# Varying an antibody against silkworm TDRD12

The target was the putative ATP-dependent RNA helicase TDRD12 from Bombyx mori.

Target sequence: LSKPKICWSQNKNTVKLKILIAGIEDYKLKIEDRAVAFSANHCDVEYGFKLELYGVVDVNKSRHSNKGQYVLVTMTKLMCRNWLALT

Starting antibody Fv, numbered sequentially along each chain: VH: QVQLVQSGAEVKKPGASVKVSCKAFGYTFTGHYMHWVRQAPGQGLEWVGYINPNEGYTKYAQKFQGRVTMTRDTSISTAYMELSRLRSDDTAVYYCARWEEDWDFGAFDVWGQGTMVTVSS VL: DIQMTQSPSSVSASVGDRVTIACRASQDISSYLNWYQQRPGKAPQLLIYASSSLQSGVPSRFSGSGSGTDFTLTINSLQPEDFATYYCQQFSWQPYTFGGGTKLEIK

Predicted complex (target, then binder):
Amino acid sequence: LSKPKICWSQNKNTVKLKILIAGIEDYKLKIEDRAVAFSANHCDVEYGFKLELYGVVDVNKSRHSNKGQYVLVTMTKLMCRNWLALT
Amino acid sequence: QVQLVQSGAEVKKPGASVKVSCKAFGYTFTGHYMHWVRQAPGQGLEWVGYINPNEGYTKYAQKFQGRVTMTRDTSISTAYMELSRLRSDDTAVYYCARWEEDWDFGAFDVWGQGTMVTVSS
Amino acid sequence: DIQMTQSPSSVSASVGDRVTIACRASQDISSYLNWYQQRPGKAPQLLIYASSSLQSGVPSRFSGSGSGTDFTLTINSLQPEDFATYYCQQFSWQPYTFGGGTKLEIK
């Protein structure tokens, strides 16, 4: 199971995660209160990961999209403060 | 000065192929995805596909799959789009456009001047 | 695919008027929407990116707003050079798609 490259950024309200797989056609993403899980098959490679997040997110206000060059996950923080790390 | 310069107009018969070039100036060619967008006379904009010039990876709109090929030559900073088995409804202006992105916000910030491809008998 | 619906398809207005053009997405695209201006016989040019950010060199009479599914482009104090067709484009989900365009004609 290959782990894709990821990068992230934040402000006080939001954590954004880029999953750096270009051209993906299908994927599964699950956002939980304190975790995010990803899986996909792409070019005969099985990708996946699960992250235990530093803080708690509001699942109902979190979203994701396939931007083509990467998958973007936008998570709304439950507590409006900077995280010291992603996990 | 960032600029995209495309090859000249083409007149083709149905069943032929056309290859349009797009030469990049003023930026690192391999640092941006290059997209192709076409516009039939009097019509709106239609996305054709893109190429990552660094790796050569391509993705095409479904309606063009099997008929379009996008390539590049990094030594001359030039992208190409070839469309085969042309038919009259492929008559359009074909644009190359650079995708500029700042983290999660992007846009087609520079467009070529367009290449008119006319398909007629 | 995300469908982008523009309205109106055309509008006729006078110099000095305020014009508003609407764009609706078939699903939530957050703020991932751009506006392009295409003058007759010319390539499109980027006008507004990320729903509301003005591209460098674009006059301040242009503004954009919206998030989610409903977006607007507003031109305050319409000028003769604003005669063009305007396209919205989403970049939330590939394939990136364009609206059908709004042709602005000057009376």
């Amino acid at each position: 199971l290959s782990k894709p490259k990821i990068c992230w950024s934040q402000n006080k309200n939001t954590v954004k995660l880029k999953i750096l797989i270009a051209g993906i056609e299908d994927y599964k993403l699950k956002i939980e209160d304190r975790a995010v899980a990803f899986s996909a098959n792409h070019c005969d490679v099985e990708y996946g990961f699960k992250l235990e997040l530093y803080g708690v997110v509001d699942v109902n206000k979190s979203r994701h999209s396939n931007k083509g060059q990467y998958v973007l996950v936008t998570m709304t923080k439950l507590m409006c403060r900077n995280w010291l790390a992603l996990t | 000065q960032v600029q995209l310069v495309q090859s000249g107009a083409e007149v083709k018969k149905p069943g032929a192929s056309v290859k349009v070039s797009c030469k990049a100036f003023g930026y690192t060619f391999t640092g941006h995805y290059m997209h192709w967008v076409r516009q039939a006379p009097g019509q709106g904009l239609e996305w054709v596909g893109y190429i990552n010039p660094n790796e050569g990876y391509t993705k095409y709109a479904q309606k063009f799959q099997g008929r379009v090929t996008m390539t590049r030559d990094t030594s001359i900073s030039t992208a190409y789009m070839e469309l085969s088995r042309l038919r009259s409804d492929d008559t359009a202006v074909y644009y190359c456009a650079r995708w500029e992105e700042d983290w999660d916000f992007g846009a087609f910030d520079v467009w070529g001047q367009g290449t008119m491809v006319t398909v007629s008998s | 695919d995300i469908q982008m619906t523009q309205s109106p398809s055309s509008v006729s207005a006078s110099v000095g008027d305020r014009v508003t053009i609407a764009c609706r997405a078939s699903q939530d695209i957050s703020s991932y929407l751009n506006w392009y201006q295409q003058r007759p016989g010319k390539a499109p040019q980027l006008l507004i990116y990320a729903s509301s950010s003005l591209q460098s060199g674009v006059p301040s009479r242009f503004s954009g707003s919206g998030s989610g599914t409903d977006f607007t482009l507003t031109i305050n104090s319409l000028q003769p050079e604003d005669f063009a067709t305007y396209y919205c484009q989403q970049f939330s989900w590939q394939p990136y798609t364009f609206g059908g365009g709004t042709k602005l004609e000057i009376k």

All structures and binding effects here are computed predictions, untested by experiment.

## Step 1: Heavy-chain Y33L + W103S

Heavy-chain Y33L + W103S was predicted to bind far more weakly than the starting design, which remained the current lead. Y33 had rested against target Q69, while W103 had covered target C7, W8, S9, K16 and K18 and made backbone hydrogen bonds with K18 and Y70. The variant had no reliable placement on the target. Lost aromatic surface is a plausible cause, though neither change was tested alone.

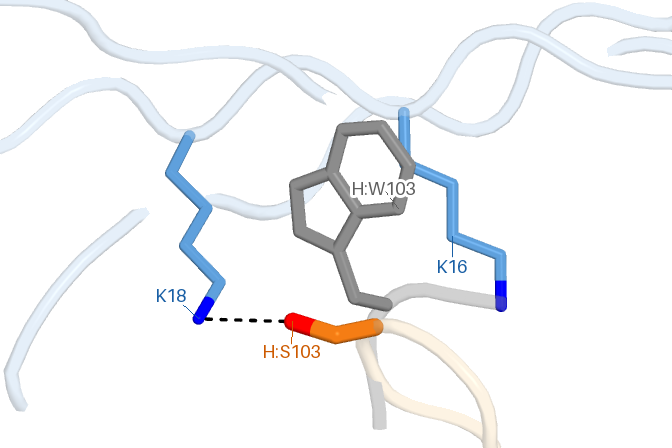
Heavy-chain W103S, with the old binder laid onto the new pose, showing the old side chain in gray, the new one in orange and target K16 and K18 in blue. Here and below, any dashes link polar atoms that lie close in one sampled model; the discussion ignores those that don't recur across predictions.

## Step 2: Heavy-chain Y33M + W103Y

Heavy-chain Y33M + W103Y was strongly disfavored by the calculation and was dropped. Methionine kept position 33 hydrophobic and tyrosine kept position 103 aromatic, yet no convincing complex emerged. Tyrosine's single ring may have been too small to span the target strands that tryptophan covered, but losing the ring beside target Q69 could also have mattered.

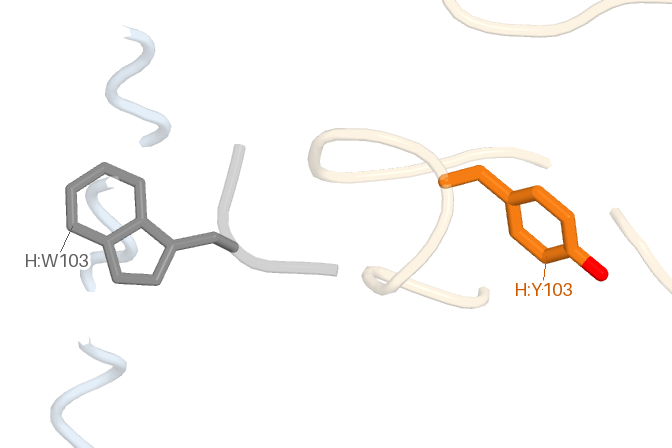
Heavy-chain W103Y, with the old binder laid onto the new pose and no target residue near enough to draw.

## Step 3: Heavy-chain Y33W + light-chain F91Y

Heavy-chain Y33W + light-chain F91Y gave a better predicted binder, which became the current lead. Where Y33 had only leaned on target Q69, W33 also hydrogen-bonded to it and reached target A22. Light-chain position 91 traded a backbone hydrogen bond with target K67 for packing against it, and light-chain Q94 lost its bond to the K67 backbone. Broader coverage of the target's loops may have outweighed those losses, with either change potentially responsible.

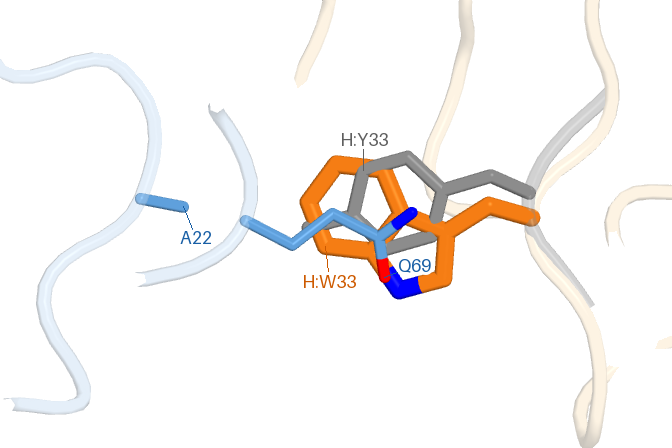
Heavy-chain Y33W beside target A22 and Q69.

## Step 4: Heavy-chain E101M

Heavy-chain E101M made the antibody far less likely to bind, by the model, and was not kept. The glutamate had lain against target Y70 and hydrogen-bonded to it. With methionine, the binding position became uncertain. Methionine has similar reach but is a poor hydrogen-bond partner, suggesting that the glutamate's polar tip mattered.

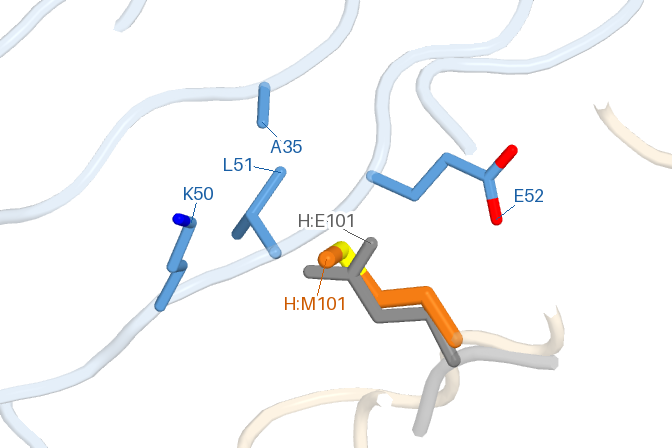
Heavy-chain E101M, with the old binder overlaid on the new pose, near target A35, K50, L51 and E52.

## Step 5: Heavy-chain W33Y + light-chain Y91T

With heavy-chain W33Y + light-chain Y91T, the antibody was a much poorer predicted binder, so the current lead stood. W33 had contacted target A22 and Q69, and Y91 had lain against target K67. The new contacts could not be established. Because the starting design had tolerated heavy-chain Y33, suspicion falls on the small threonine, which lacks a ring to set against the lysine, although this step did not isolate it.

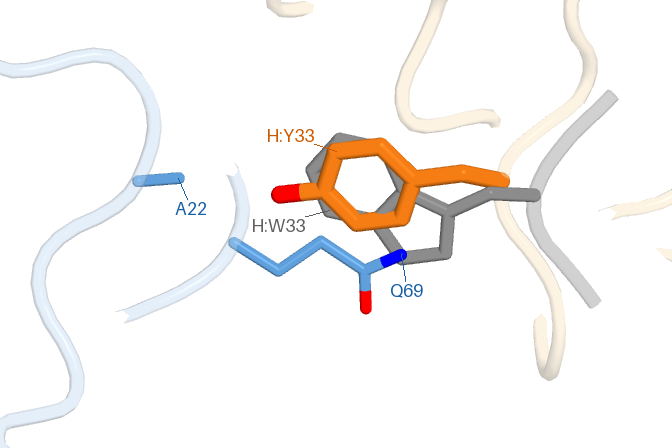
Heavy-chain W33Y next to target A22 and Q69.

## Step 6: Light-chain D28N

Light-chain D28N was predicted to bind much more weakly and was discarded. In the current lead, D28 formed a salt bridge with target R63, whereas the variant yielded no trustworthy complex. Asparagine has nearly the shape of aspartate but is neutral, which points to a need for negative charge near that arginine.

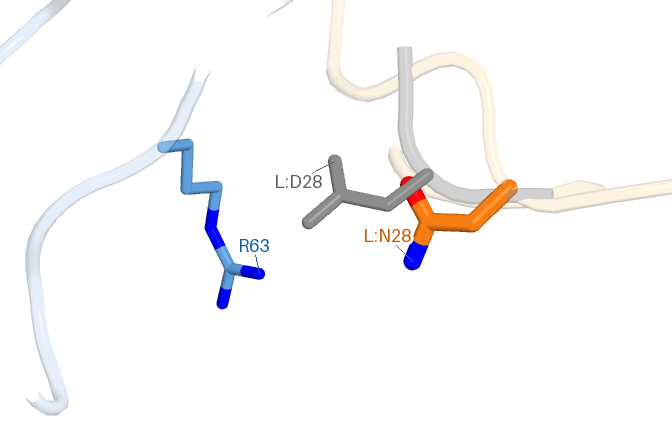
Light-chain D28N beside target R63.

## Step 7: Heavy-chain D104S

Heavy-chain D104S was heavily disfavored by the calculation, and the aspartate stayed. It had formed a salt bridge with target K16, made a backbone hydrogen bond with K67 and touched L72. The serine variant could not be placed with confidence. A short, neutral side chain cannot balance the charge on K16, which may explain the loss.

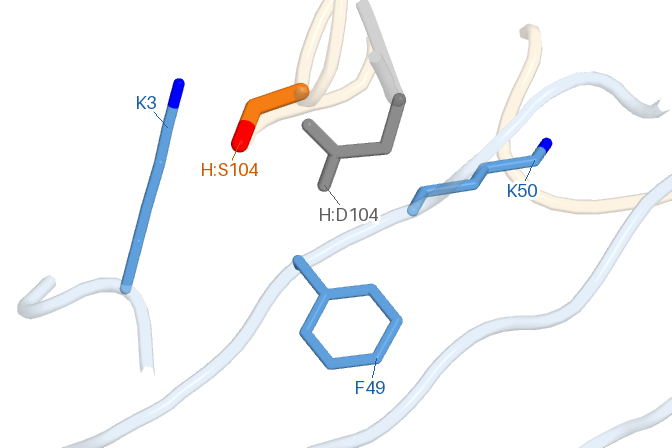
Heavy-chain D104S, with the old binder overlaid on the new pose, near target K3, F49 and K50.

## Step 8: Heavy-chain Y50S + light-chain W93R

Heavy-chain Y50S + light-chain W93R produced a poorer predicted binder and was set aside. Y50 had hydrogen-bonded to the backbone of target G68, but serine made no lasting contact. W93 had rested on target S65 and N66, which arginine only grazed.

Heavy-chain W33 gained contact with target G68, and light-chain Y91 gained a backbone bond with K67. However, the heavy chain lost the hydrogen bonds from W33 to target Q69 and from D104 to target K67, along with Y57's packing against target G23. Removing both aromatic side chains probably loosened the fit around these loops.

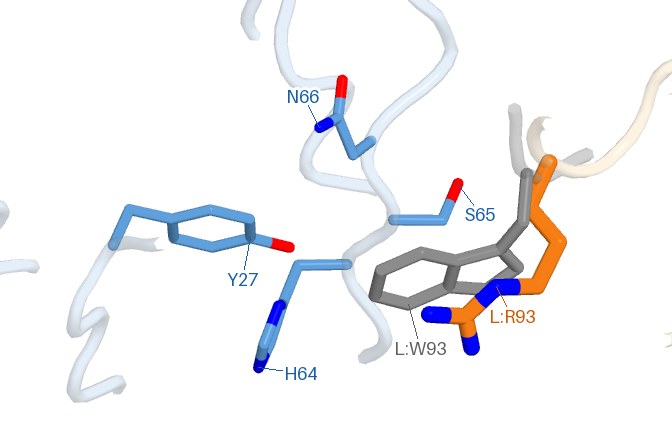
Light-chain W93R among target Y27, H64, S65 and N66.

## Step 9: Heavy-chain Y50W + light-chain Q94F

Heavy-chain Y50W + light-chain Q94F was predicted to bind far more tightly, and both changes joined the current lead. W50 replaced the tyrosine's hydrogen bond with packing across target G68 and Q69. F94 preserved the glutamine's backbone-to-backbone bond with target N66 and its contact with G68. Glycine leaves the backbone exposed, so flat rings may fit especially well there, though the credit belongs to the pair.

The gain came even though heavy-chain W33 lost its hydrogen bond to target Q69 and light-chain W93 lost contact with N66. Light-chain Y91 switched from packing against target K67 to a backbone bond with it.

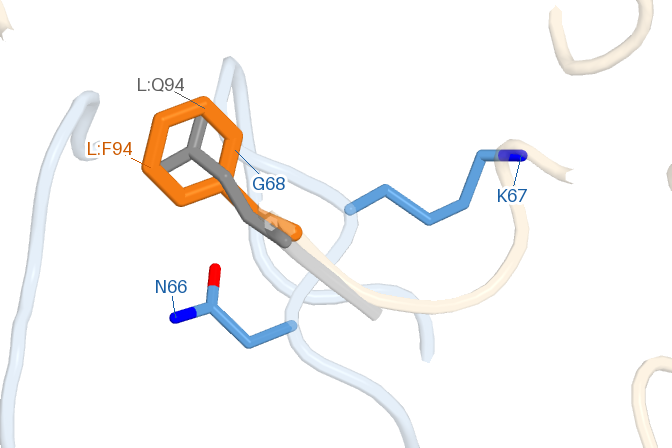
Light-chain Q94F alongside target N66, K67 and G68.

## Step 10: Heavy-chain E101Q

After heavy-chain E101Q, the antibody was much less likely to bind, by the model, and the change was rejected. Glutamine could in principle have kept the packing and hydrogen bond with target Y70, but no dependable arrangement appeared. Since methionine also fared badly, the charged carboxylate itself seems important, perhaps as a stronger acceptor for the tyrosine hydroxyl.

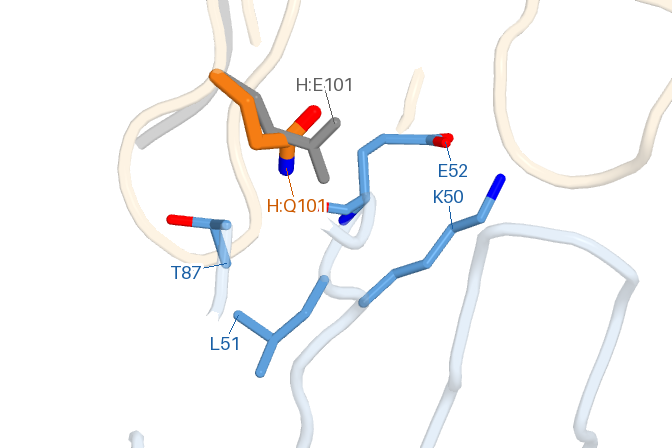
Heavy-chain E101Q, with the old binder overlaid on the new pose, near target K50, L51, E52 and T87.

## Step 11: Heavy-chain D104K

Heavy-chain D104K was a far poorer predicted binder, leaving the current lead in place. The aspartate had supplied a salt bridge to target K16 and a backbone bond with K67, while the lysine variant's interface was unresolved. Lysine would be expected to repel K16. Neutral serine had also done poorly, so the simplest inference is that this position needs negative charge.

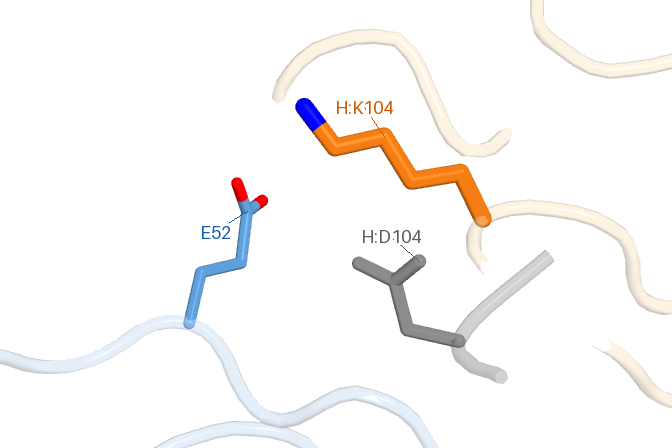
Heavy-chain D104K, with the old binder overlaid on the new pose, near target E52.

## Step 12: Heavy-chain W33Y

Heavy-chain W33Y alone was predicted to bind about as tightly as the current lead, which kept its tryptophan. Tyrosine still touched target Q69 but no longer reached A22. Its neighbors may have compensated, as heavy-chain W50 gained contact with A22 and heavy-chain Y57 hydrogen-bonded to the A22 backbone. Light-chain Y91 lost its backbone bond with target K67. This tolerance adds to the suspicion of light-chain Y91T in step 5, although the surrounding residues had since changed.

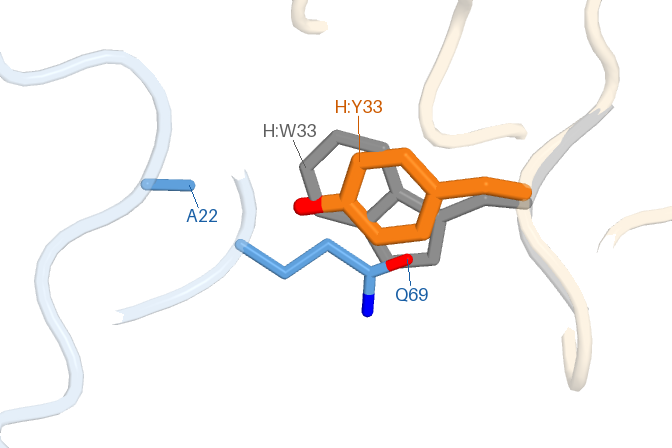
Heavy-chain W33Y with target A22 and Q69.

## Step 13: Light-chain F94E

Light-chain F94E was neither clearly favored nor disfavored by the calculation, so phenylalanine remained. Glutamate kept the backbone pairing with target N66 and the contact with G68. Heavy-chain W50 shifted from target G68 and Q69 to A22 and G23, and light-chain W93 regained N66. Position 94 therefore seems to work mainly through its backbone, which hints, without proving it, that heavy-chain Y50W mattered more in step 9.

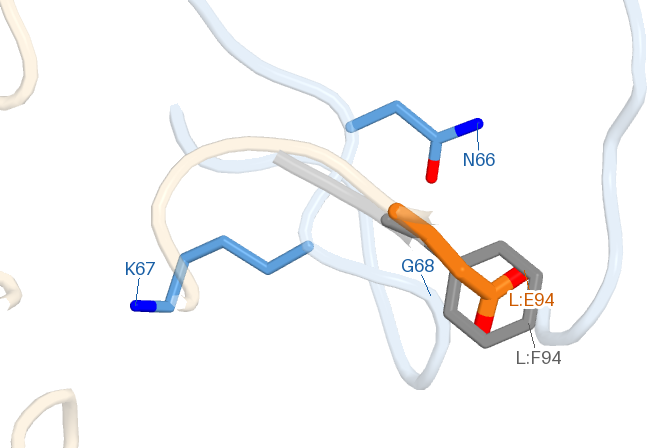
Light-chain F94E alongside target N66, K67 and G68.

## Step 14: Light-chain S92D

Light-chain S92D was predicted to bind more tightly and became the current lead. Aspartate retained serine's backbone bond with target S65, adding a further hydrogen bond to it and a salt bridge with R63. Light-chain Y32 and Y91 settled against target K67 and light-chain W93 reached target Y27, while heavy-chain D104 lost its backbone bond with K67. As in step 6, negative charge appeared to suit the area around R63.

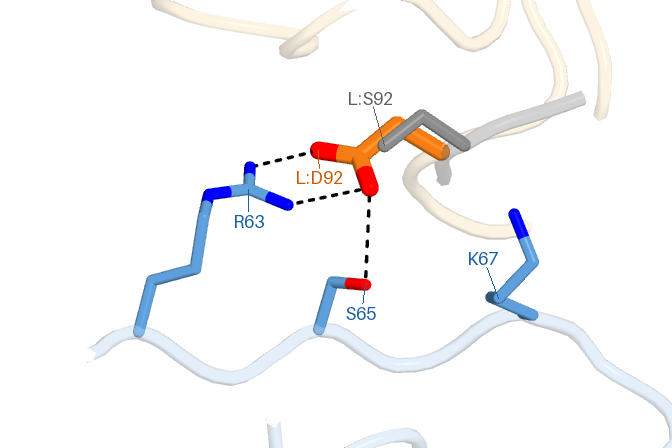
Light-chain S92D with target R63, S65 and K67.

## The final design and what the target wants

The design from step 14 was the best of the series and a far better predicted binder than the start, with a confidently modeled interface. It carried heavy-chain Y33W + Y50W and light-chain F91Y + S92D + Q94F.

Final sequence: VH: QVQLVQSGAEVKKPGASVKVSCKAFGYTFTGHWMHWVRQAPGQGLEWVGWINPNEGYTKYAQKFQGRVTMTRDTSISTAYMELSRLRSDDTAVYYCARWEEDWDFGAFDVWGQGTMVTVSS VL: DIQMTQSPSSVSASVGDRVTIACRASQDISSYLNWYQQRPGKAPQLLIYASSSLQSGVPSRFSGSGSGTDFTLTINSLQPEDFATYYCQQYDWFPYTFGGGTKLEIK

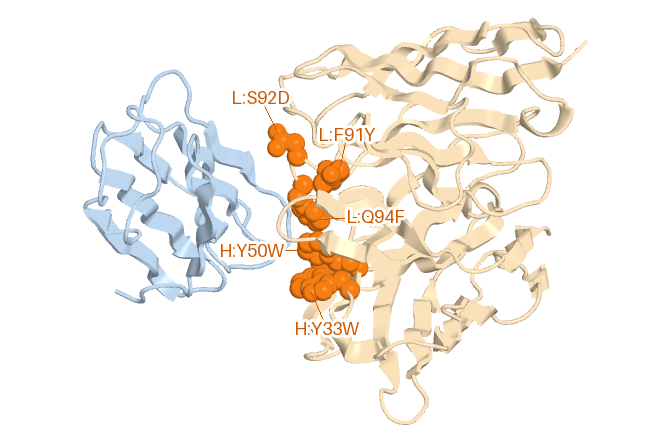
The final complex, with the target in pale blue, the binder in pale orange and side chains that differ from the start as orange spheres.

The predictions favor acidic side chains at heavy-chain E101, facing target Y70, at heavy-chain D104, facing K16, and at light-chain D28 and D92, near R63. In the final model, D92 held the salt bridge to R63 and D28 made a backbone hydrogen bond with it.

They also favor large aromatics, though that evidence comes from paired changes: heavy-chain W103 across target C7 to S9, K16 and K18, heavy-chain W50 over G68 and Q69, light-chain Y91 against K67, and light-chain W93 on S65 and N66. There is more freedom at heavy-chain position 33, which accepted tyrosine or tryptophan, and at light-chain position 94, where the backbone pairing with target N66 survived each side chain tried.

The changes to avoid, by the model, are neutralizing or reversing the interface acids, even with a similarly shaped amide, and replacing those large aromatics with smaller or more flexible side chains.